Client: An exposed leucine sits on a loop at the site my antibody Fv faces, on a metallopeptidase family protein from Eubacteriales.

The target is: MSELNFPSVEVIENILSEIIDEIPEPFFEGLNGGIILVESPKPHPQSQAQLPLYIMGEYVSNALGKQIKIYYGSFKKVHPDASLESLKALLKHTLIHEFTHHLEYRAGLRDLEIQDAKDLQHYKSKLKG

The starting Fv is: VH: EVQLVQSGAEVKKPGESLKISCKGSGYTGKFSYMHWVRQAPGQRLEWMGSINLRTGKPAYNQKFKDRFVFSLDTSVSTAYLQISSLKAEDTAVYYCARLKLSNTFYWGQGTTVTVSS VL: DIQMTQSPSSVSASVGDRVTITCSASQGDSDPLNWYQQKPGKAPKLLIYHADKLKSGVPSRFSGSGSGTDFTLTISSLQPEDFATYYCQYGLGTIATFGGGTKLEIK

Predicted starting complex, target first:
Amino acid sequence: MSELNFPSVEVIENILSEIIDEIPEPFFEGLNGGIILVESPKPHPQSQAQLPLYIMGEYVSNALGKQIKIYYGSFKKVHPDASLESLKALLKHTLIHEFTHHLEYRAGLRDLEIQDAKDLQHYKSKLKG
Amino acid sequence: EVQLVQSGAEVKKPGESLKISCKGSGYTGKFSYMHWVRQAPGQRLEWMGSINLRTGKPAYNQKFKDRFVFSLDTSVSTAYLQISSLKAEDTAVYYCARLKLSNTFYWGQGTTVTVSS
Amino acid sequence: DIQMTQSPSSVSASVGDRVTITCSASQGDSDPLNWYQQKPGKAPKLLIYHADKLKSGVPSRFSGSGSGTDFTLTISSLQPEDFATYYCQYGLGTIATFGGGTKLEIK
Repeated sequence: MSELNFPSVEVIENILSEIIDEIPEPFFEGLNGGIILVESPKPHPQSQAQLPLYIMGEYVSNALGKQIKIYYGSFKKVHPDASLESLKALLKHTLIHEFTHHLEYRAGLRDLEIQDAKDLQHYKSKLKG
Repeated sequence: EVQLVQSGAEVKKPGESLKISCKGSGYTGKFSYMHWVRQAPGQRLEWMGSINLRTGKPAYNQKFKDRFVFSLDTSVSTAYLQISSLKAEDTAVYYCARLKLSNTFYWGQGTTVTVSS
Repeated sequence: DIQMTQSPSSVSASVGDRVTITCSASQGDSDPLNWYQQKPGKAPKLLIYHADKLKSGVPSRFSGSGSGTDFTLTISSLQPEDFATYYCQYGLGTIATFGGGTKLEIK
């Protein structure tokens, strides 16, 4: 019955879509694999039964390209009682963190990427509310 | 429930062109992809490519780069597949499919295209 | 490029039989592997997403398993309405790849 307090995958998908729509298009440059919401939790390799540790999101580079994964199951495990408002803030924080990895990767490849990192850092400072 | 509604069946002759529409609600300005998938009679599903619903930037399967054009009219929430210089082997059902964040598809009902002399 | 190899290409089976369909990716890390059912004249219908998650409203006789490069769809007790073509699907954002399909026919 823990699921009574946690929104469905569909609700979280809608919230994440709203957050994604707010991100400026230049930030998506080179992110050809997009953003995926994964229903399963992802335990951290260092996770222990007494003190579970979960990966909330990750930036992945594979044969097809660059992708951000957000783990719905990890949010459900770590924040089972969070309000929708709290979940939106947590999802946004996680997503911006993964975009930071993407932008840091890009910063090594182009002269203009330093400004993108500064813009993201400014944006991140506003998320610490 | 989101639905994708495609334009009706087409009967064409070789050398002609056509434009299939795929209308949905609520995807204007959203970060997502519309995919196009072809299925010739009795054949497997064949991925043709996709178009970014925010930017209109297409990505094509190499096989479909020649005579196939994806486009987007955000003012009416409609994606288009244009096929020029039609050939008999273009006879197929053409599906649009919108990618969800779960990396699964909402499918249109399909548009049957028949190309015969 | 990721290639999806689906087998068998066809299966002849009877109502009540157990049917297993496999899908292999040419490269690992194919987490968002999905299974679809398609009946003639209809758009594909999602059965299983993310390898092992049953879509709401799909009968429990359908199940999925696997990880990495190798995935399996199982129908535990075949019903008349299950005679269809089944596809695995993998994709990232701008790209999708479908398996070659498995046509499940009545024996």

Consultant: Every structure and binding effect we discuss is a computational prediction, not a measurement. Numbering runs sequentially along each chain, and "the parent" is the best design so far.

That leucine is the target's Leu64, which meets light-chain Ile2 and Leu92. Heavy-chain Phe31 and Leu101 cover a hydrophobic patch around target Ile20.

Client: Is heavy-chain G29L an upgrade?

Consultant: No, a predicted downgrade. This CDR-H1 glycine grazes target Asp21, while leucine finds no lasting partner. So small a change in contact does not explain the decline.

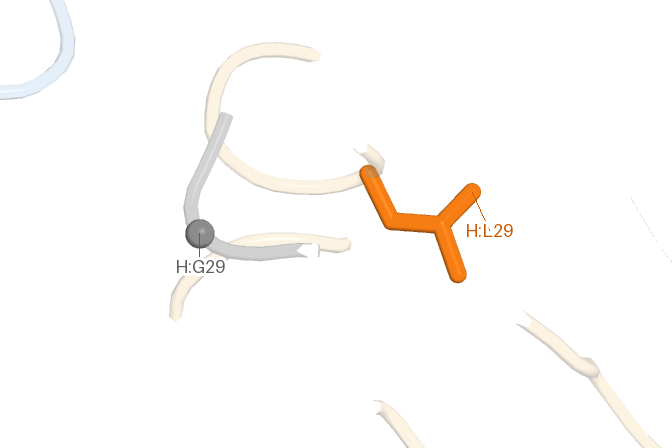
Heavy-chain G29L, with the old residue in gray overlaid on the new pose and the new one in orange; target residues, blue elsewhere, are too distant to draw. These views use one predicted model apiece and draw its polar contacts as dashes; the text goes by what most predictions agree on, which may be fewer bonds.

Client: Would heavy-chain K30R and K100Y with light-chain Y49T hurt binding?

Consultant: Yes, they are predicted to hurt badly. Heavy-chain Tyr100 settles against target Glu13, but Arg30 gives up the lysine's contact with target Asp21, and neighbouring Phe31 loses its backbone hydrogen bond there. Light-chain Thr49, probably too short, loses the tyrosine's packing and hydrogen bond with target Glu39. No single mutation can be blamed.

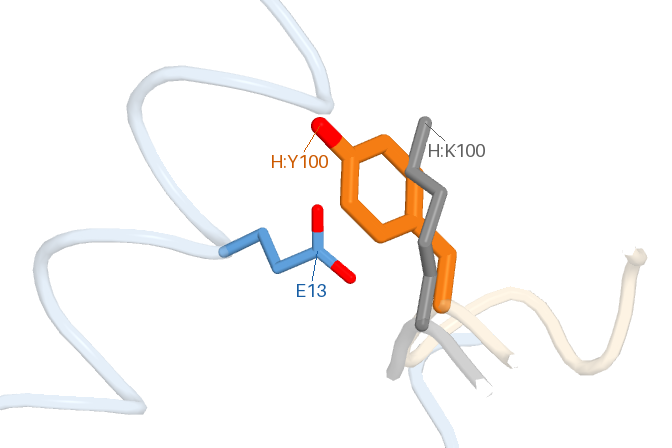
Heavy-chain K100Y beside target Glu13.

Client: If I leave heavy-chain S102Y off the panel, do I miss a better binder?

Consultant: No, drop it; predicted binding declines. The CDR-H3 serine only skims the target, whereas tyrosine lies against target Val9, Glu13 and Leu37 and hydrogen-bonds to the backbone of Val9 and Glu10. The added contacts leave the loss unexplained.

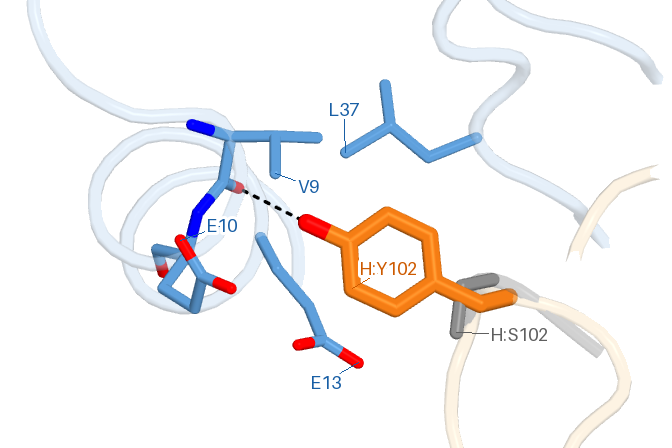
Heavy-chain S102Y with target Val9, Glu10, Glu13 and Leu37.

Client: Relative to the parent, would light-chain L92F raise or lower binding?

Consultant: Raise it, by prediction. In CDR-L3, leucine rests only on target Leu64. Phenylalanine keeps that contact and reaches target Asn32, Gly33, Asn62, Gly65, Lys66 and Gln67. Its broad, flat ring plausibly spans the two loops better. This mutant becomes the parent.

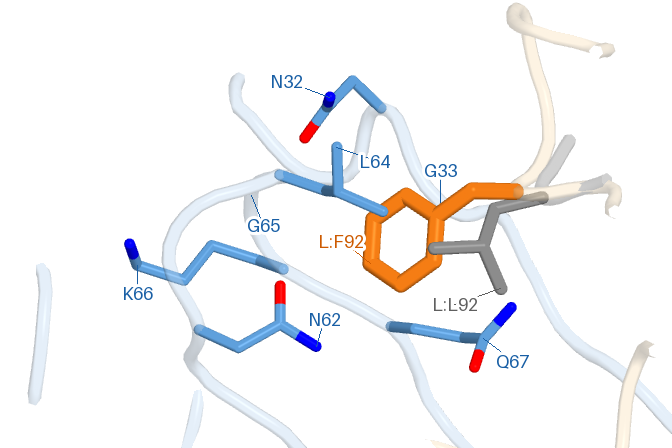
Light-chain L92F among target Asn32, Gly33, Asn62 and Leu64 through Gln67.

Client: Would you expect light-chain T94N to loosen the hold?

Consultant: No, it tightens the modelled hold. Both residues pair backbone to backbone with target Asn32. Threonine also packs there and bonds to that backbone, while asparagine hydrogen-bonds to the side chain. Heavy-chain Tyr33 gains a bond to the target's Asn32 backbone too, so the benefit may come from the local rearrangement as a whole. T94N carries forward.

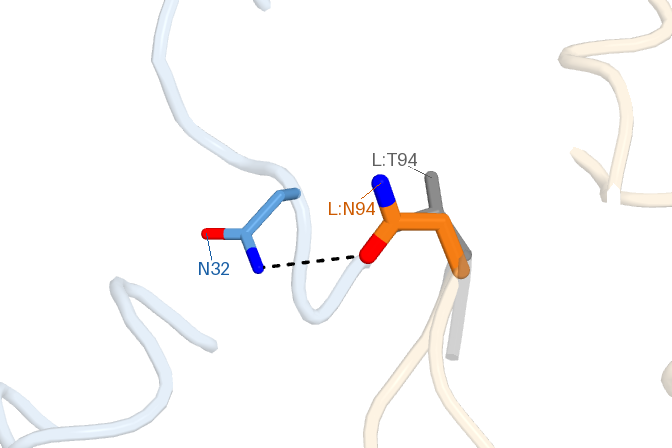
Light-chain T94N beside target Asn32.

Client: Is heavy-chain R54Y with light-chain Y90L and N94S an upgrade?

Consultant: No, a large predicted downgrade. Heavy-chain Tyr54 still touches target Glu25 but cannot form arginine's salt bridge. Light-chain Leu90 loses the tyrosine's contact with target Leu64, and light-chain Ser94 bonds to the backbone of target Asn32 instead of its side chain. New hydrogen bonds elsewhere apparently fail to compensate, and the three effects cannot be separated.

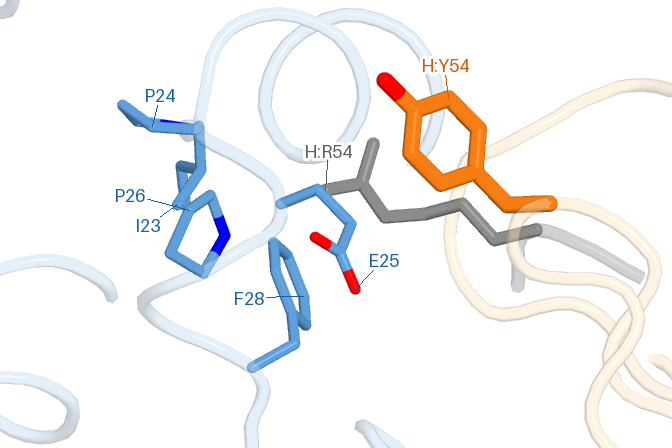
Heavy-chain R54Y near target Ile23 through Pro26 and Phe28.

Client: Would light-chain I95T hurt how the binder sticks?

Consultant: No, no real effect is predicted. Isoleucine brushes target Asn32 and Leu64, and threonine holds neither. Heavy-chain Lys30 gains a salt bridge to target Asp21, while light-chain Asn94 loses its bond to the target's Asn32 side chain. These may offset each other; the parent stays.

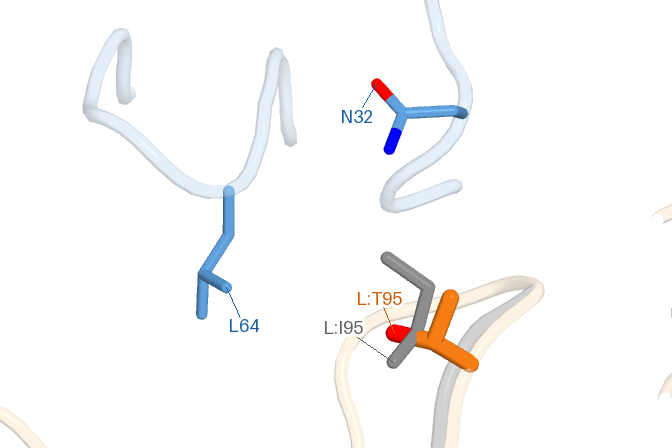
Light-chain I95T with target Asn32 and Leu64.

Client: Would skipping light-chain G93F mean missing a better binder?

Consultant: No, computed binding falls sharply. Glycine lightly touches target Asn32, Gly33 and Gln67. Phenylalanine meets target Gly34 and makes a backbone bond with Asn32, but other contacts go: heavy-chain Tyr33 releases target Asn32, and light-chain Tyr90 and Phe92 release target Leu64 and Asn62, respectively. Bulk here probably disturbs how CDR-L3 sits.

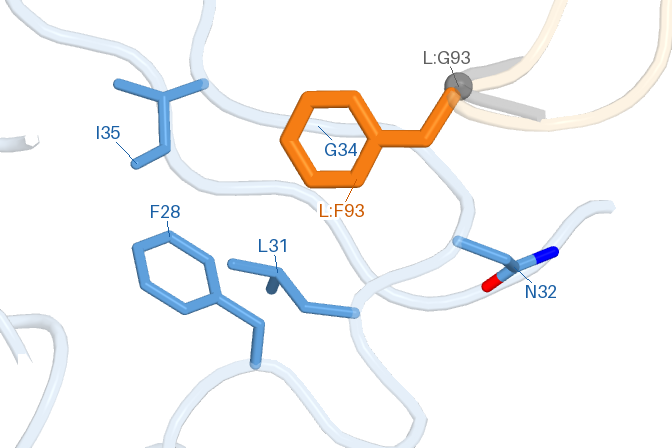
Light-chain G93F, with the old binder overlaid on the new pose, near target Phe28, Leu31, Asn32, Gly34 and Ile35.

Client: Would heavy-chain T55I raise or lower binding?

Consultant: Neither; expected binding is unchanged. Isoleucine turns this CDR-H2 position's glancing contact with target Glu25 into packing, and light-chain Asn94 nestles against target Asn32. A greasy side chain probably gains little beside a charged one.

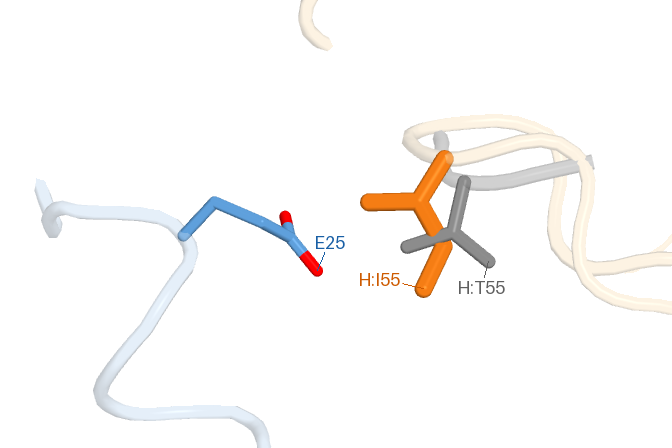
Heavy-chain T55I beside target Glu25.

Client: Would heavy-chain T55Y loosen the hold?

Consultant: No, the predicted hold is unchanged. Tyrosine covers target Glu25 and Phe28, while heavy-chain Arg54 trades its packing on Glu25 for a bond to the target's Asp21 backbone. Position 55 seems tolerant, and threonine stays.

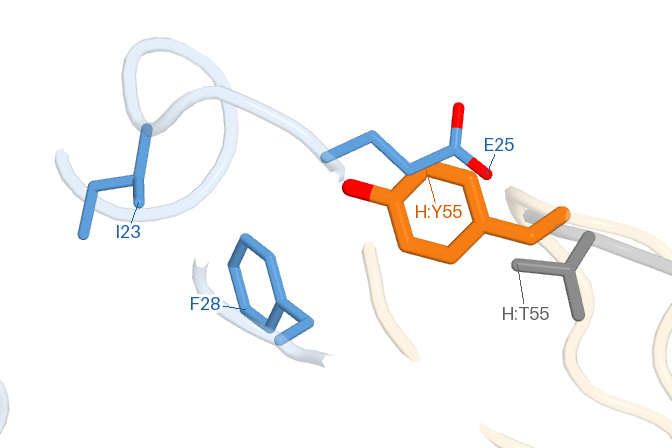
Heavy-chain T55Y with target Ile23, Glu25 and Phe28.

Client: Is heavy-chain G29N an upgrade?

Consultant: No, more of a sidegrade in the predictions. Asparagine grazes target Asp21 as glycine does, adding only a faint touch on target Ser17, apparently too little to matter.

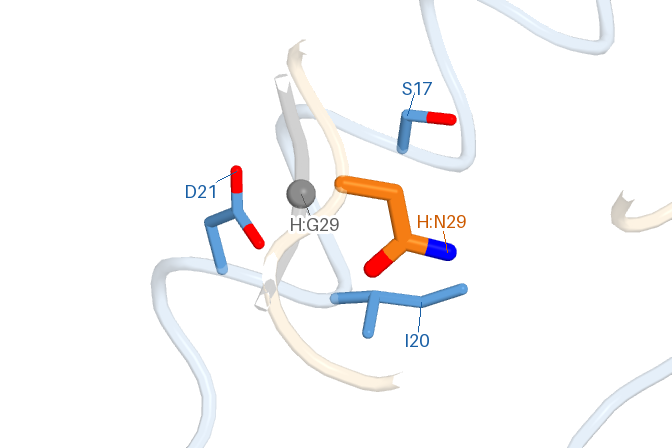
Heavy-chain G29N near target Ser17, Ile20 and Asp21.

Client: Would heavy-chain R54N hurt binding?

Consultant: No, it is expected to have little effect. Asparagine keeps the packing against target Glu25 and replaces the salt bridge with a hydrogen bond, suggesting that a neutral donor can serve this carboxylate. The parent keeps arginine.

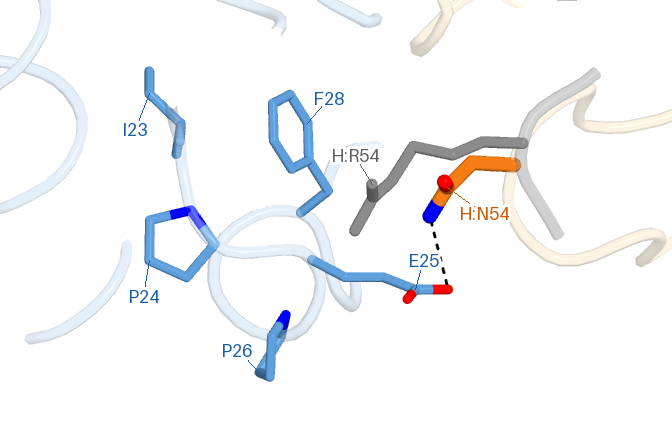
Heavy-chain R54N near target Ile23 through Pro26 and Phe28.

Client: If I omit heavy-chain Y33T with light-chain Y49W and F92V, do I miss a better binder?

Consultant: No, predicted binding is far weaker. Light-chain Val92 retains only target Gly33, abandoning the Leu64 loop. Heavy-chain Thr33 loses the bond to the target's Asn32 backbone. Light-chain Trp49 still hydrogen-bonds to target Glu39 but no longer lies against it. Losing the ring at 92 plausibly contributes, given L92F, though this mutant does not isolate it.

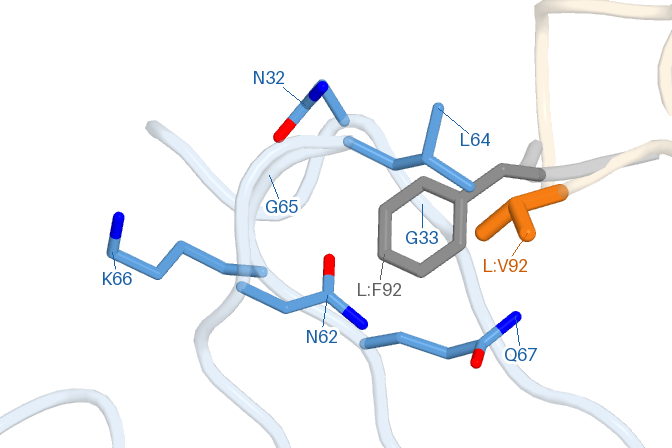
Light-chain F92V among target Asn32, Gly33, Asn62 and Leu64 through Gln67.

Client: Would heavy-chain Y33W and N103G with light-chain P32L raise or lower binding?

Consultant: Raise it, the predictions say. Heavy-chain Trp33 exchanges tyrosine's hydrogen bond for packing on target Asn32 and Gly34, where the absence of a glycine side chain may suit a wide ring. Heavy-chain Gly103 mostly lets go of target Ile36. Light-chain Leu32 brushes that residue, as proline does, and also target Gln67.

Elsewhere, light-chain Asp29 gains a salt bridge to target Lys69, light-chain Asp31 meets target Val38, and light-chain Gly93 pairs backbones with target Gly33, although light-chain Tyr90 leaves target Leu64. Credit belongs to the set, and all three enter the parent.

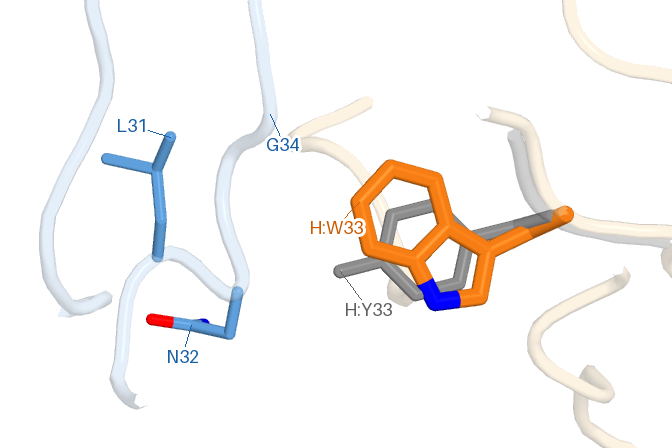
Heavy-chain Y33W with target Leu31, Asn32 and Gly34.

Client: Would you expect heavy-chain G29R to loosen the hold?

Consultant: No, the modelled hold is about the same. Glycine skims target Ser17 and Asp21; arginine only skims Asp21, forming no salt bridge. Heavy-chain Phe31 picks up target Leu31, while heavy-chain Lys30 loses its backbone bond to target Asp21. Glycine stays.

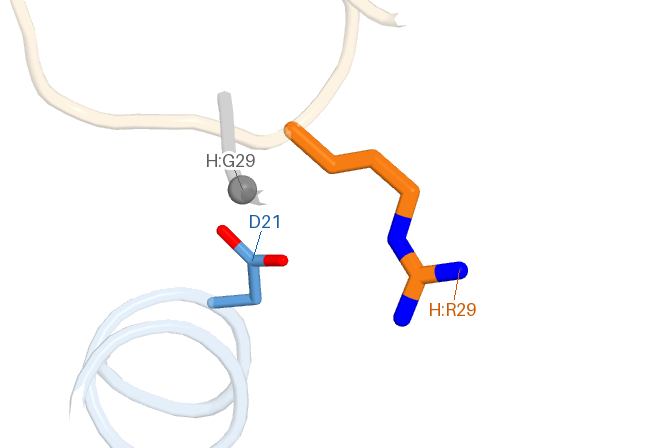
Heavy-chain G29R beside target Asp21.

Client: Which design comes out best?

Consultant: The one carrying heavy-chain Y33W and N103G with light-chain P32L, L92F and T94N. It is predicted to bind far better than the start, with a confidently modelled interface.

Its sequence is: VH: EVQLVQSGAEVKKPGESLKISCKGSGYTGKFSWMHWVRQAPGQRLEWMGSINLRTGKPAYNQKFKDRFVFSLDTSVSTAYLQISSLKAEDTAVYYCARLKLSGTFYWGQGTTVTVSS VL: DIQMTQSPSSVSASVGDRVTITCSASQGDSDLLNWYQQKPGKAPKLLIYHADKLKSGVPSRFSGSGSGTDFTLTISSLQPEDFATYYCQYGFGNIATFGGGTKLEIK

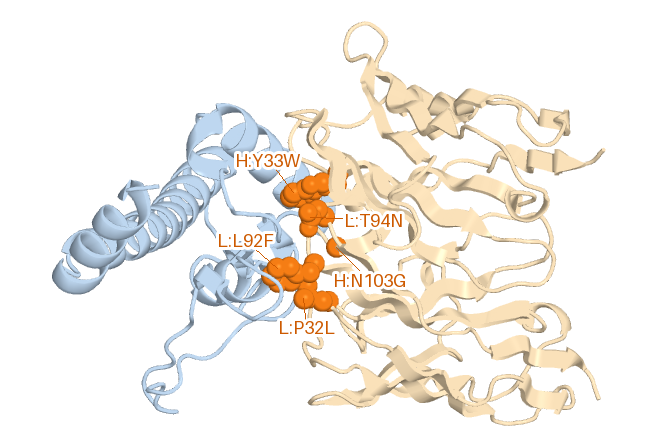
The final complex, with the target pale blue, the binder pale orange and side chains that differ from the start as orange spheres.

Client: What does this target want from a binder?

Consultant: The predictions favor aromatic rings against its loops: phenylalanine at light-chain 92 and, within its set of mutations, tryptophan at heavy-chain 33. Beside target Asn32 and Gly33, they favor glycine at light-chain 93 and asparagine at 94.

Hydrophobic heavy-chain Phe31 and Leu101, never varied here, cover target Ile20 and Ile35. Polar partners complete the interface: arginine or asparagine at heavy-chain 54 for target Glu25, light-chain Tyr49 for target Glu39, and light-chain Asp29 and Asp31 for target Lys69.

The predictions argue against phenylalanine at light-chain 93, tyrosine at heavy-chain 102, leucine at heavy-chain 29, and combinations that strip several established contacts. Extra contact alone, as at heavy-chain 55, need not improve predicted binding.